The starting design was a 126-residue nanobody set against a MarR family transcriptional regulator from Methanobrevibacter sp. Residues are numbered sequentially along each chain, not by an antibody scheme.

Target: MIDLNSGDERIPFTPVALYIDYISIQYTKYLKDNYPEITPRDFTYLSTIHHNPGLTQRELSEILFVSEANVAQIIKRLEKNELVHRGSDENNKSKKILNVTDKAKLIISSLLKEMYEFDSKFFEDYSDEEAEKFKKMIHAYYDWANLFVNFK

Starting nanobody: QVQLVESGGGLVQAGGSLRLSCAVSGRGSSRFIMGWFRQAPGKEREFVAGISGSGDSTYVADSAKGRFTISRDNAKNSVYLQMDSLKPEDTALYYCAASPPLIENVEIPEYEVFYWGQGTQVTVSS

The nanobody's CDR3 lay along a helical stretch of the target, with Tyr111, Phe114 and Tyr115 covering target residues from Lys105 to Tyr116, while Ile103 reached the target's His50. In CDR1, Phe32 leaned on the target's Tyr116, and Arg27 and Arg31 formed salt bridges with its Asp128 and Glu132. Framework Gln1 touched the target's Glu117.

Every structure here, like every gain or loss in binding, was a computational estimate rather than a measurement. Each mutant was built on and compared with the reference, meaning the best design up to that point.

## Mutant 1

With glutamine in place of Arg27 (CDR1) and phenylalanine in place of Tyr115 (CDR3), the nanobody was predicted to bind worse. Glutamine still hydrogen-bonded to the target's Asp128, but lost the salt bridge and arginine's bonds to the backbone of target Phe123 and Tyr126. Phe115 kept its contact with target Tyr116, so position 27 seemed the likelier cause.

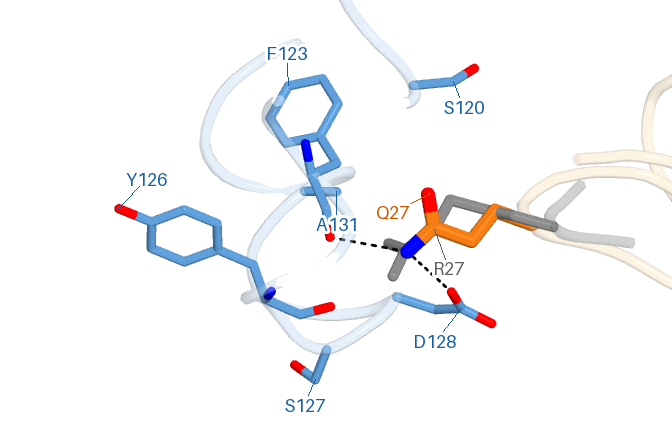
Glutamine in place of Arg27 near target Phe123, Tyr126 and Asp128, with the old side chain gray, the new one orange and target residues blue. Each close-up shows one of several predicted models, with close polar atoms joined by dashes; the discussion ignores those that don't recur across predictions.

## Mutant 2

Phenylalanine in place of Arg31 (CDR1) and leucine in place of Tyr115 made the modelled interaction far weaker. No reliable pose emerged. Phenylalanine could not replace the salt bridge to target Glu132, and leucine offered Tyr116 no aromatic ring, so either may have mattered.

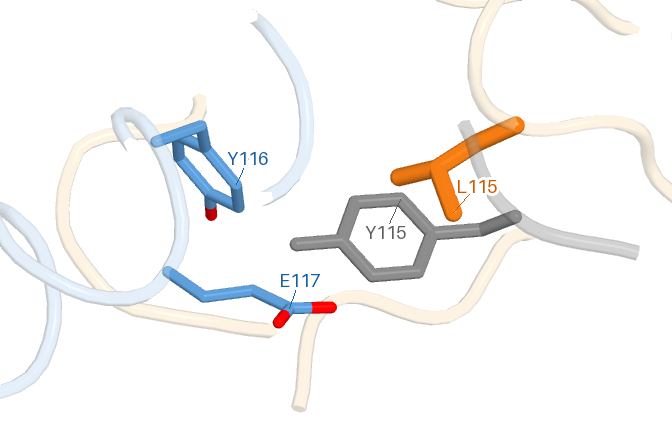
Leucine in place of Tyr115, with target Tyr116 and Glu117.

## Mutant 3

Serine in place of Arg31, paired with phenylalanine in place of Tyr111 (CDR3), was predicted to bind far worse. The nanobody could not be placed with confidence. The charge facing target Glu132 was gone again, a plausible cause, though the ring against target Lys105 and Leu106 had also lost its hydroxyl.

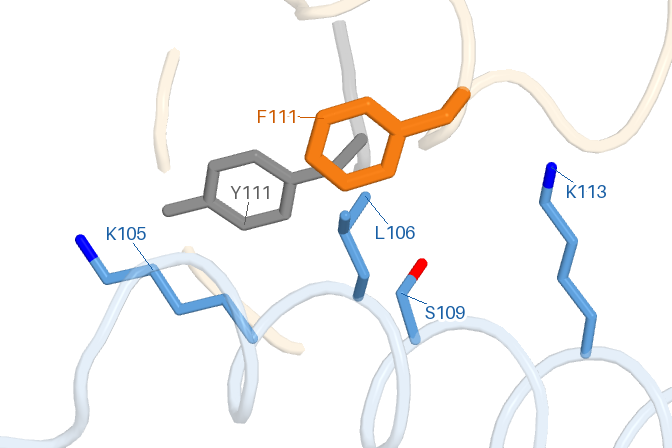
Phenylalanine in place of Tyr111, with target Lys105, Leu106 and Ser109.

## Mutant 4

Glycine in place of Pro101 and tryptophan in place of Phe114, both in CDR3, made the modelled interaction stronger. Tryptophan kept phenylalanine's contacts with target Leu112, Lys113 and Tyr116 and added a hydrogen bond to Ser109, presumably through its indole NH. The binder's Tyr115 also settled against Lys113. Position 101 made no lasting contact either way, though glycine may have loosened the loop. This mutant became the reference.

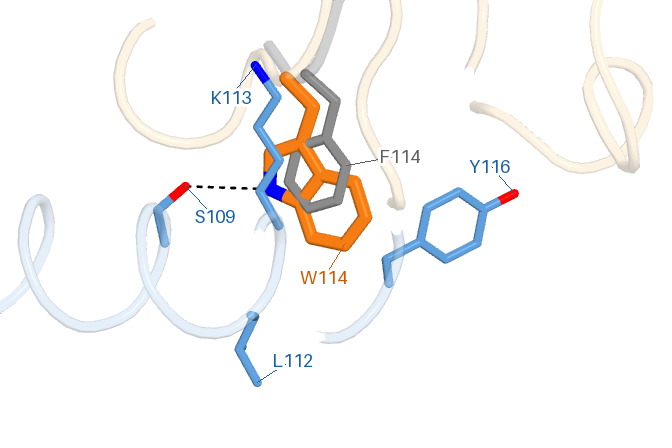
Tryptophan in place of Phe114, with target Ser109, Leu112, Lys113 and Tyr116.

## Mutant 5

Phenylalanine in place of Leu102 (CDR3) and glycine in place of Tyr115 gave weaker predicted binding. Phe102 rested against target His51 and Leu112, which leucine had only grazed. Glycine, however, gave up tyrosine's contact with Lys113 and its hydrogen bond to Glu117, and the binder's Trp114 lost its bond to Ser109. Those losses apparently outweighed the gains.

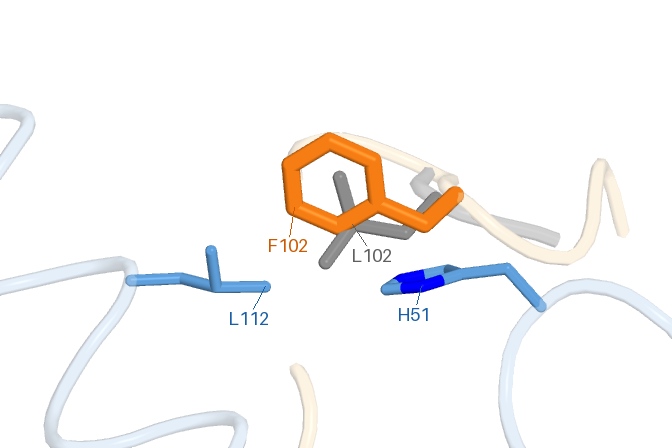
Phenylalanine in place of Leu102, with target His51 and Leu112.

## Mutant 6

The modelled interaction got far weaker with serine in place of Tyr111 and glutamate in place of Trp114. There was no trustworthy pose to inspect. Both rings had covered the target's helix, and small or charged replacements probably suited its Leu106 and Leu112 poorly.

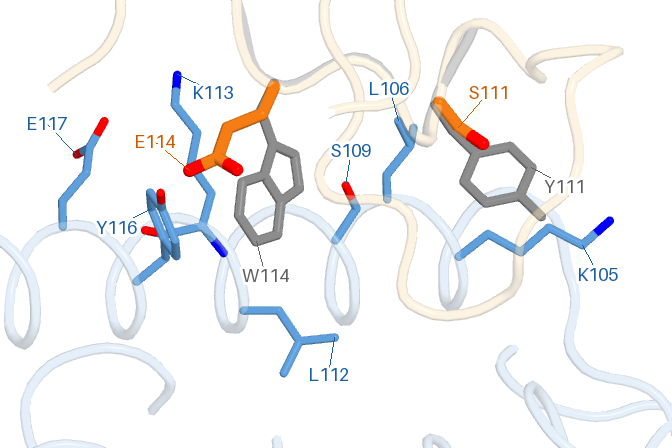
Serine in place of Tyr111 and glutamate in place of Trp114, laid onto the earlier design's pose, with target Leu106, Ser109, Leu112 and Tyr116.

## Mutant 7

A mutant with proline in place of Gly28 (CDR1) and asparagine in place of Tyr115 was predicted to bind far worse. Its placement was uncertain. Gly28 had only brushed target Tyr116, but proline could have distorted the loop, while asparagine may have been too short to span target Lys113 and Glu117.

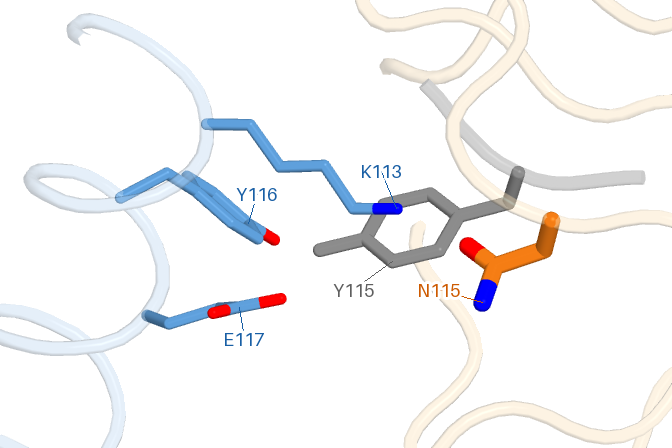
Asparagine in place of Tyr115, with target Lys113, Tyr116 and Glu117.

## Mutant 8

Glycine in place of Arg27 and isoleucine in place of Leu102 weakened the modelled interaction. Arginine's whole network, including the Asp128 salt bridge, vanished, and the binder's Arg31 let go of target Glu132. Isoleucine's contact with target His51 seemed poor compensation.

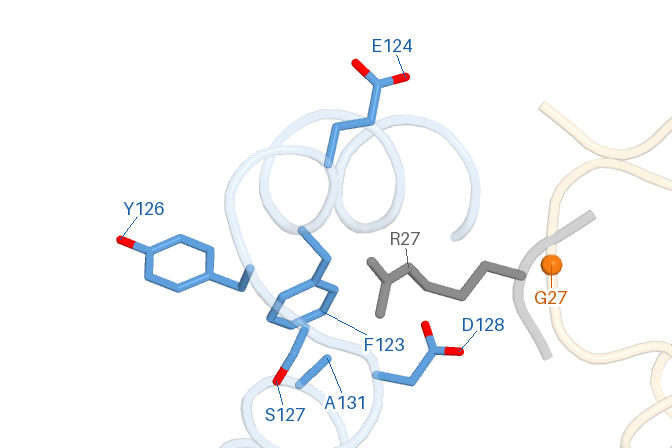
Glycine in place of Arg27, with target Phe123, Tyr126, Ser127 and Asp128.

## Mutant 9

Predicted binding was worse with tyrosine in place of Arg27 and glutamine in place of Gly28. Tyrosine lay against target Tyr116, Ser120, Phe123 and Ala131, but lost the salt bridge and the side-chain bonds to the target's backbone. Gln28 merely skimmed Tyr116. Bulk apparently could not substitute for arginine's charge and hydrogen-bond donors.

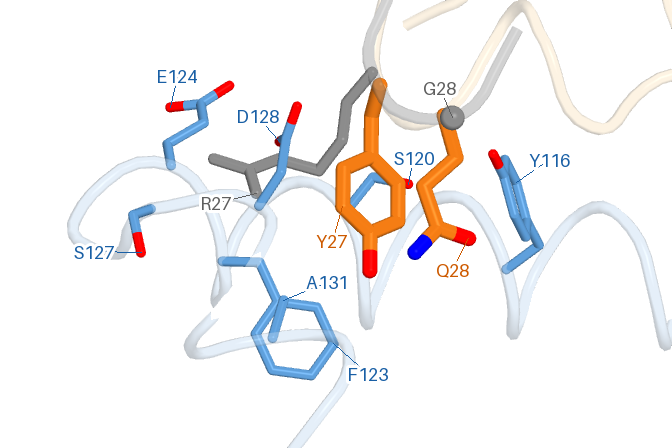
Tyrosine in place of Arg27 and glutamine in place of Gly28, with target Tyr116, Ser120, Phe123 and Asp128.

## Mutant 10

Asparagine in place of Arg27 and valine in place of Trp114 left the modelled interaction far weaker. No dependable pose was found. Both side chains were much shorter, probably undermining the hold on target Asp128 and on the patch around Leu112 at once.

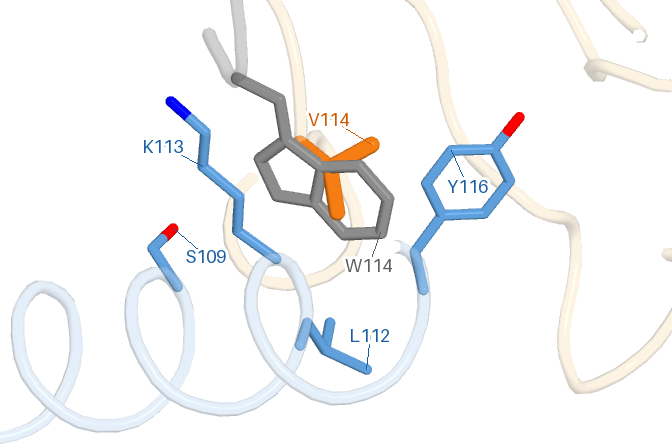
Valine in place of Trp114, with target Ser109, Leu112, Lys113 and Tyr116.

## Mutant 11

With leucine in place of Met34 (CDR1) and phenylalanine in place of Leu102, the nanobody was predicted to bind better. The ring turned a glancing contact with target Leu112 into proper hydrophobic packing, this time with Tyr115 intact. Neither residue at 34 held the target, so any contribution there was probably indirect. Both changes were carried into the new reference.

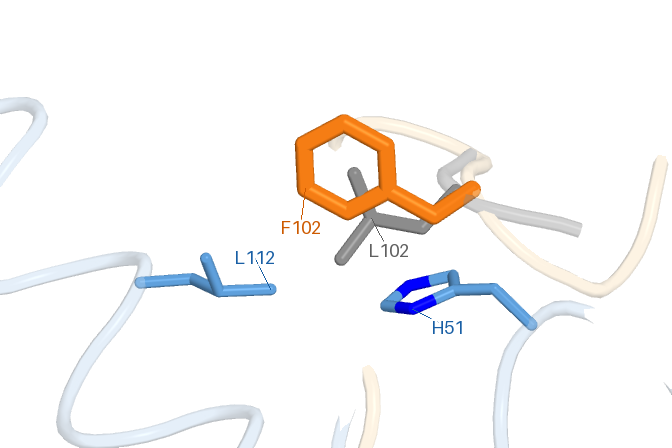
Phenylalanine in place of Leu102, with target His51 and Leu112.

## Mutant 12

Lysine in place of Arg27 and valine in place of Phe32 (CDR1) were together predicted to bind far worse. The pose became unreliable. Lysine kept the charge but lacked arginine's broad hydrogen-bonding group, and valine removed the ring against target Tyr116. Their effects could not be separated.

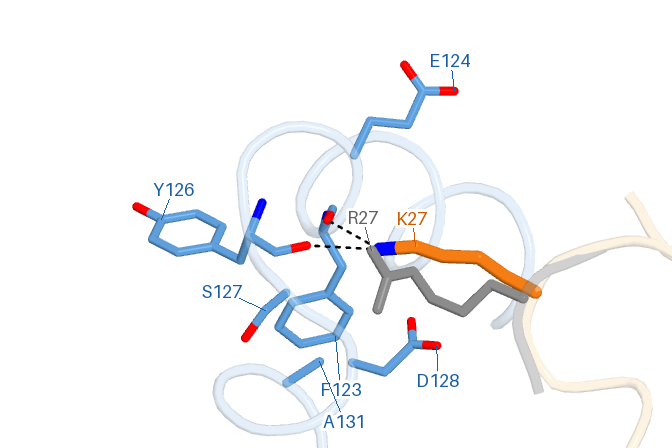
Lysine in place of Arg27, with target Phe123, Tyr126, Ser127 and Asp128.

## Mutant 13

The modelled interaction weakened with tyrosine in place of Phe102 and phenylalanine in place of Tyr111. Tyr102 hardly reached target Leu112. Phe111 stayed against target Lys105 and Leu106 but lost His50 and its backbone bond to Ser109, and the binder's Trp114 lost its bond to Ser109's backbone. These small changes seemed to shift the loop's seating.

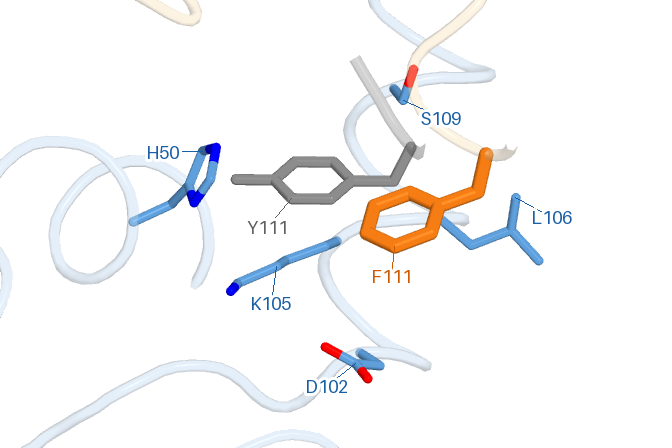
Phenylalanine in place of Tyr111, with target His50, Lys105, Leu106 and Ser109.

## Mutant 14

Proline in place of the binder's Asn105 (CDR3) and phenylalanine in place of Trp114 gave far worse predicted binding. Phenylalanine kept the packing but could not hydrogen-bond to target Ser109, and the binder's Tyr115 no longer lay against Glu117. Position 105 had no stable contact before or after, though proline may have strained the loop.

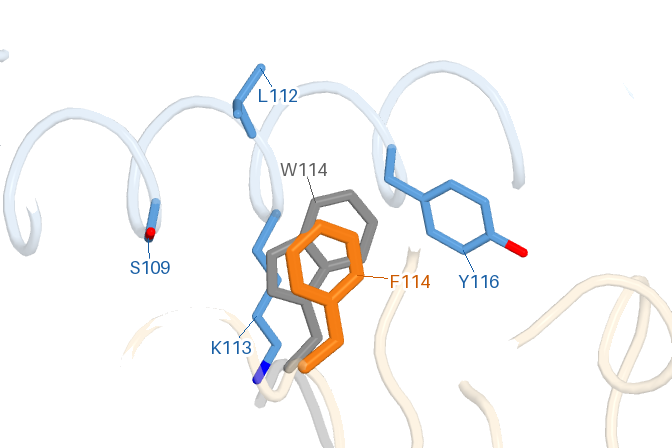
Phenylalanine in place of Trp114, with target Ser109, Leu112, Lys113 and Tyr116.

## Mutant 15

Glycine in place of Ile103 (CDR3), with phenylalanine in place of Trp114, made the modelled interaction far weaker. Light contacts with target His50 and His51 disappeared, and the binder's Arg27 lost part of its hold on Phe123 and Asp128. The Ser109 bonds went again, pointing to the indole's value without isolating it.

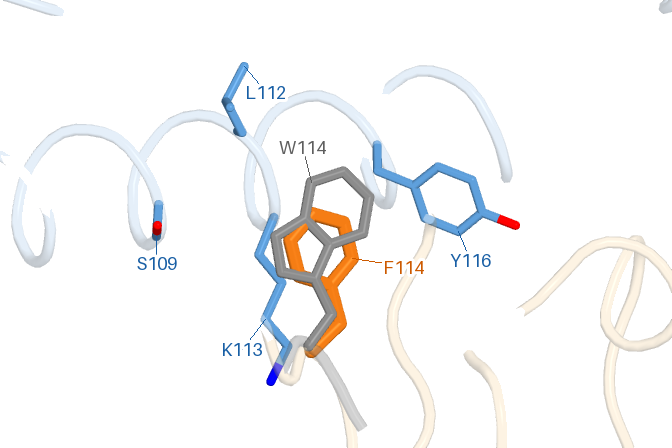
Phenylalanine in place of Trp114, with target Ser109, Leu112, Lys113 and Tyr116.

## Mutant 16

With glutamate in place of Phe102 and threonine in place of Ile103, the nanobody was predicted to bind worse. Glutamate hydrogen-bonded to target His50 but abandoned Leu112, threonine made no persistent contact, and the binder's Trp114 lost its bond to Ser109's backbone. The polar gain apparently did not repay the lost packing.

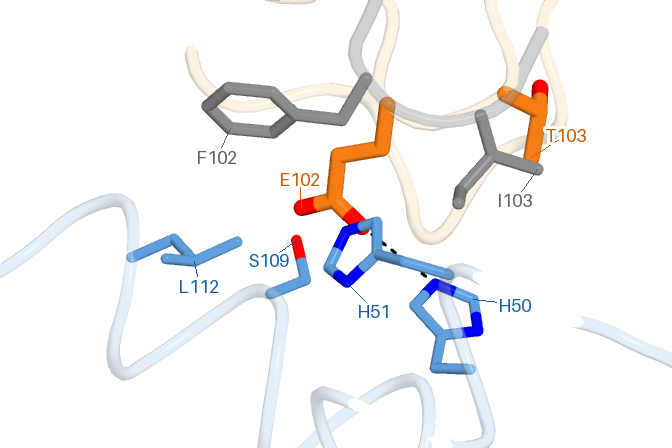
Glutamate in place of Phe102 and threonine in place of Ile103, with target His50, His51, Ser109 and Leu112.

## What the predictions favored

Mutant 11 was the best overall, carrying Leu34, Gly101, Phe102 and Trp114. It was predicted to bind far better than the starting design, with a moderately confident interface.

Final nanobody: QVQLVESGGGLVQAGGSLRLSCAVSGRGSSRFILGWFRQAPGKEREFVAGISGSGDSTYVADSAKGRFTISRDNAKNSVYLQMDSLKPEDTALYYCAASPGFIENVEIPEYEVWYWGQGTQVTVSS

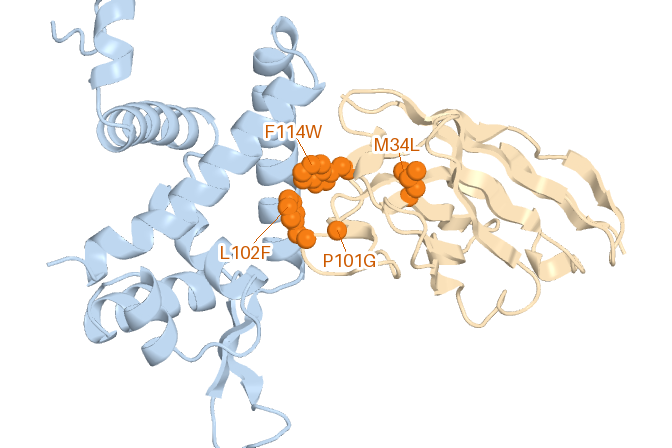
The whole final complex, with the target pale blue, the binder pale orange and side chains that differ from the start as orange spheres.

The predictions favored aromatic CDR3 side chains along the target's helix: Phe102 against Leu112, Tyr111 against His50, Lys105 and Leu106, Trp114 covering Leu112, Lys113 and Tyr116 while bonding to Ser109, and Tyr115 spanning Lys113 and Glu117. In CDR1, they favored Phe32 against the target's Tyr116, Arg31 paired with Glu132, and Arg27 paired with Asp128 while bonding to the backbone of Phe123, Tyr126 and Ser127.

They argued against replacing either arginine, shrinking the rings, or putting polar groups at binder position 102. Because changes always came in pairs, these single-position preferences remained inferences.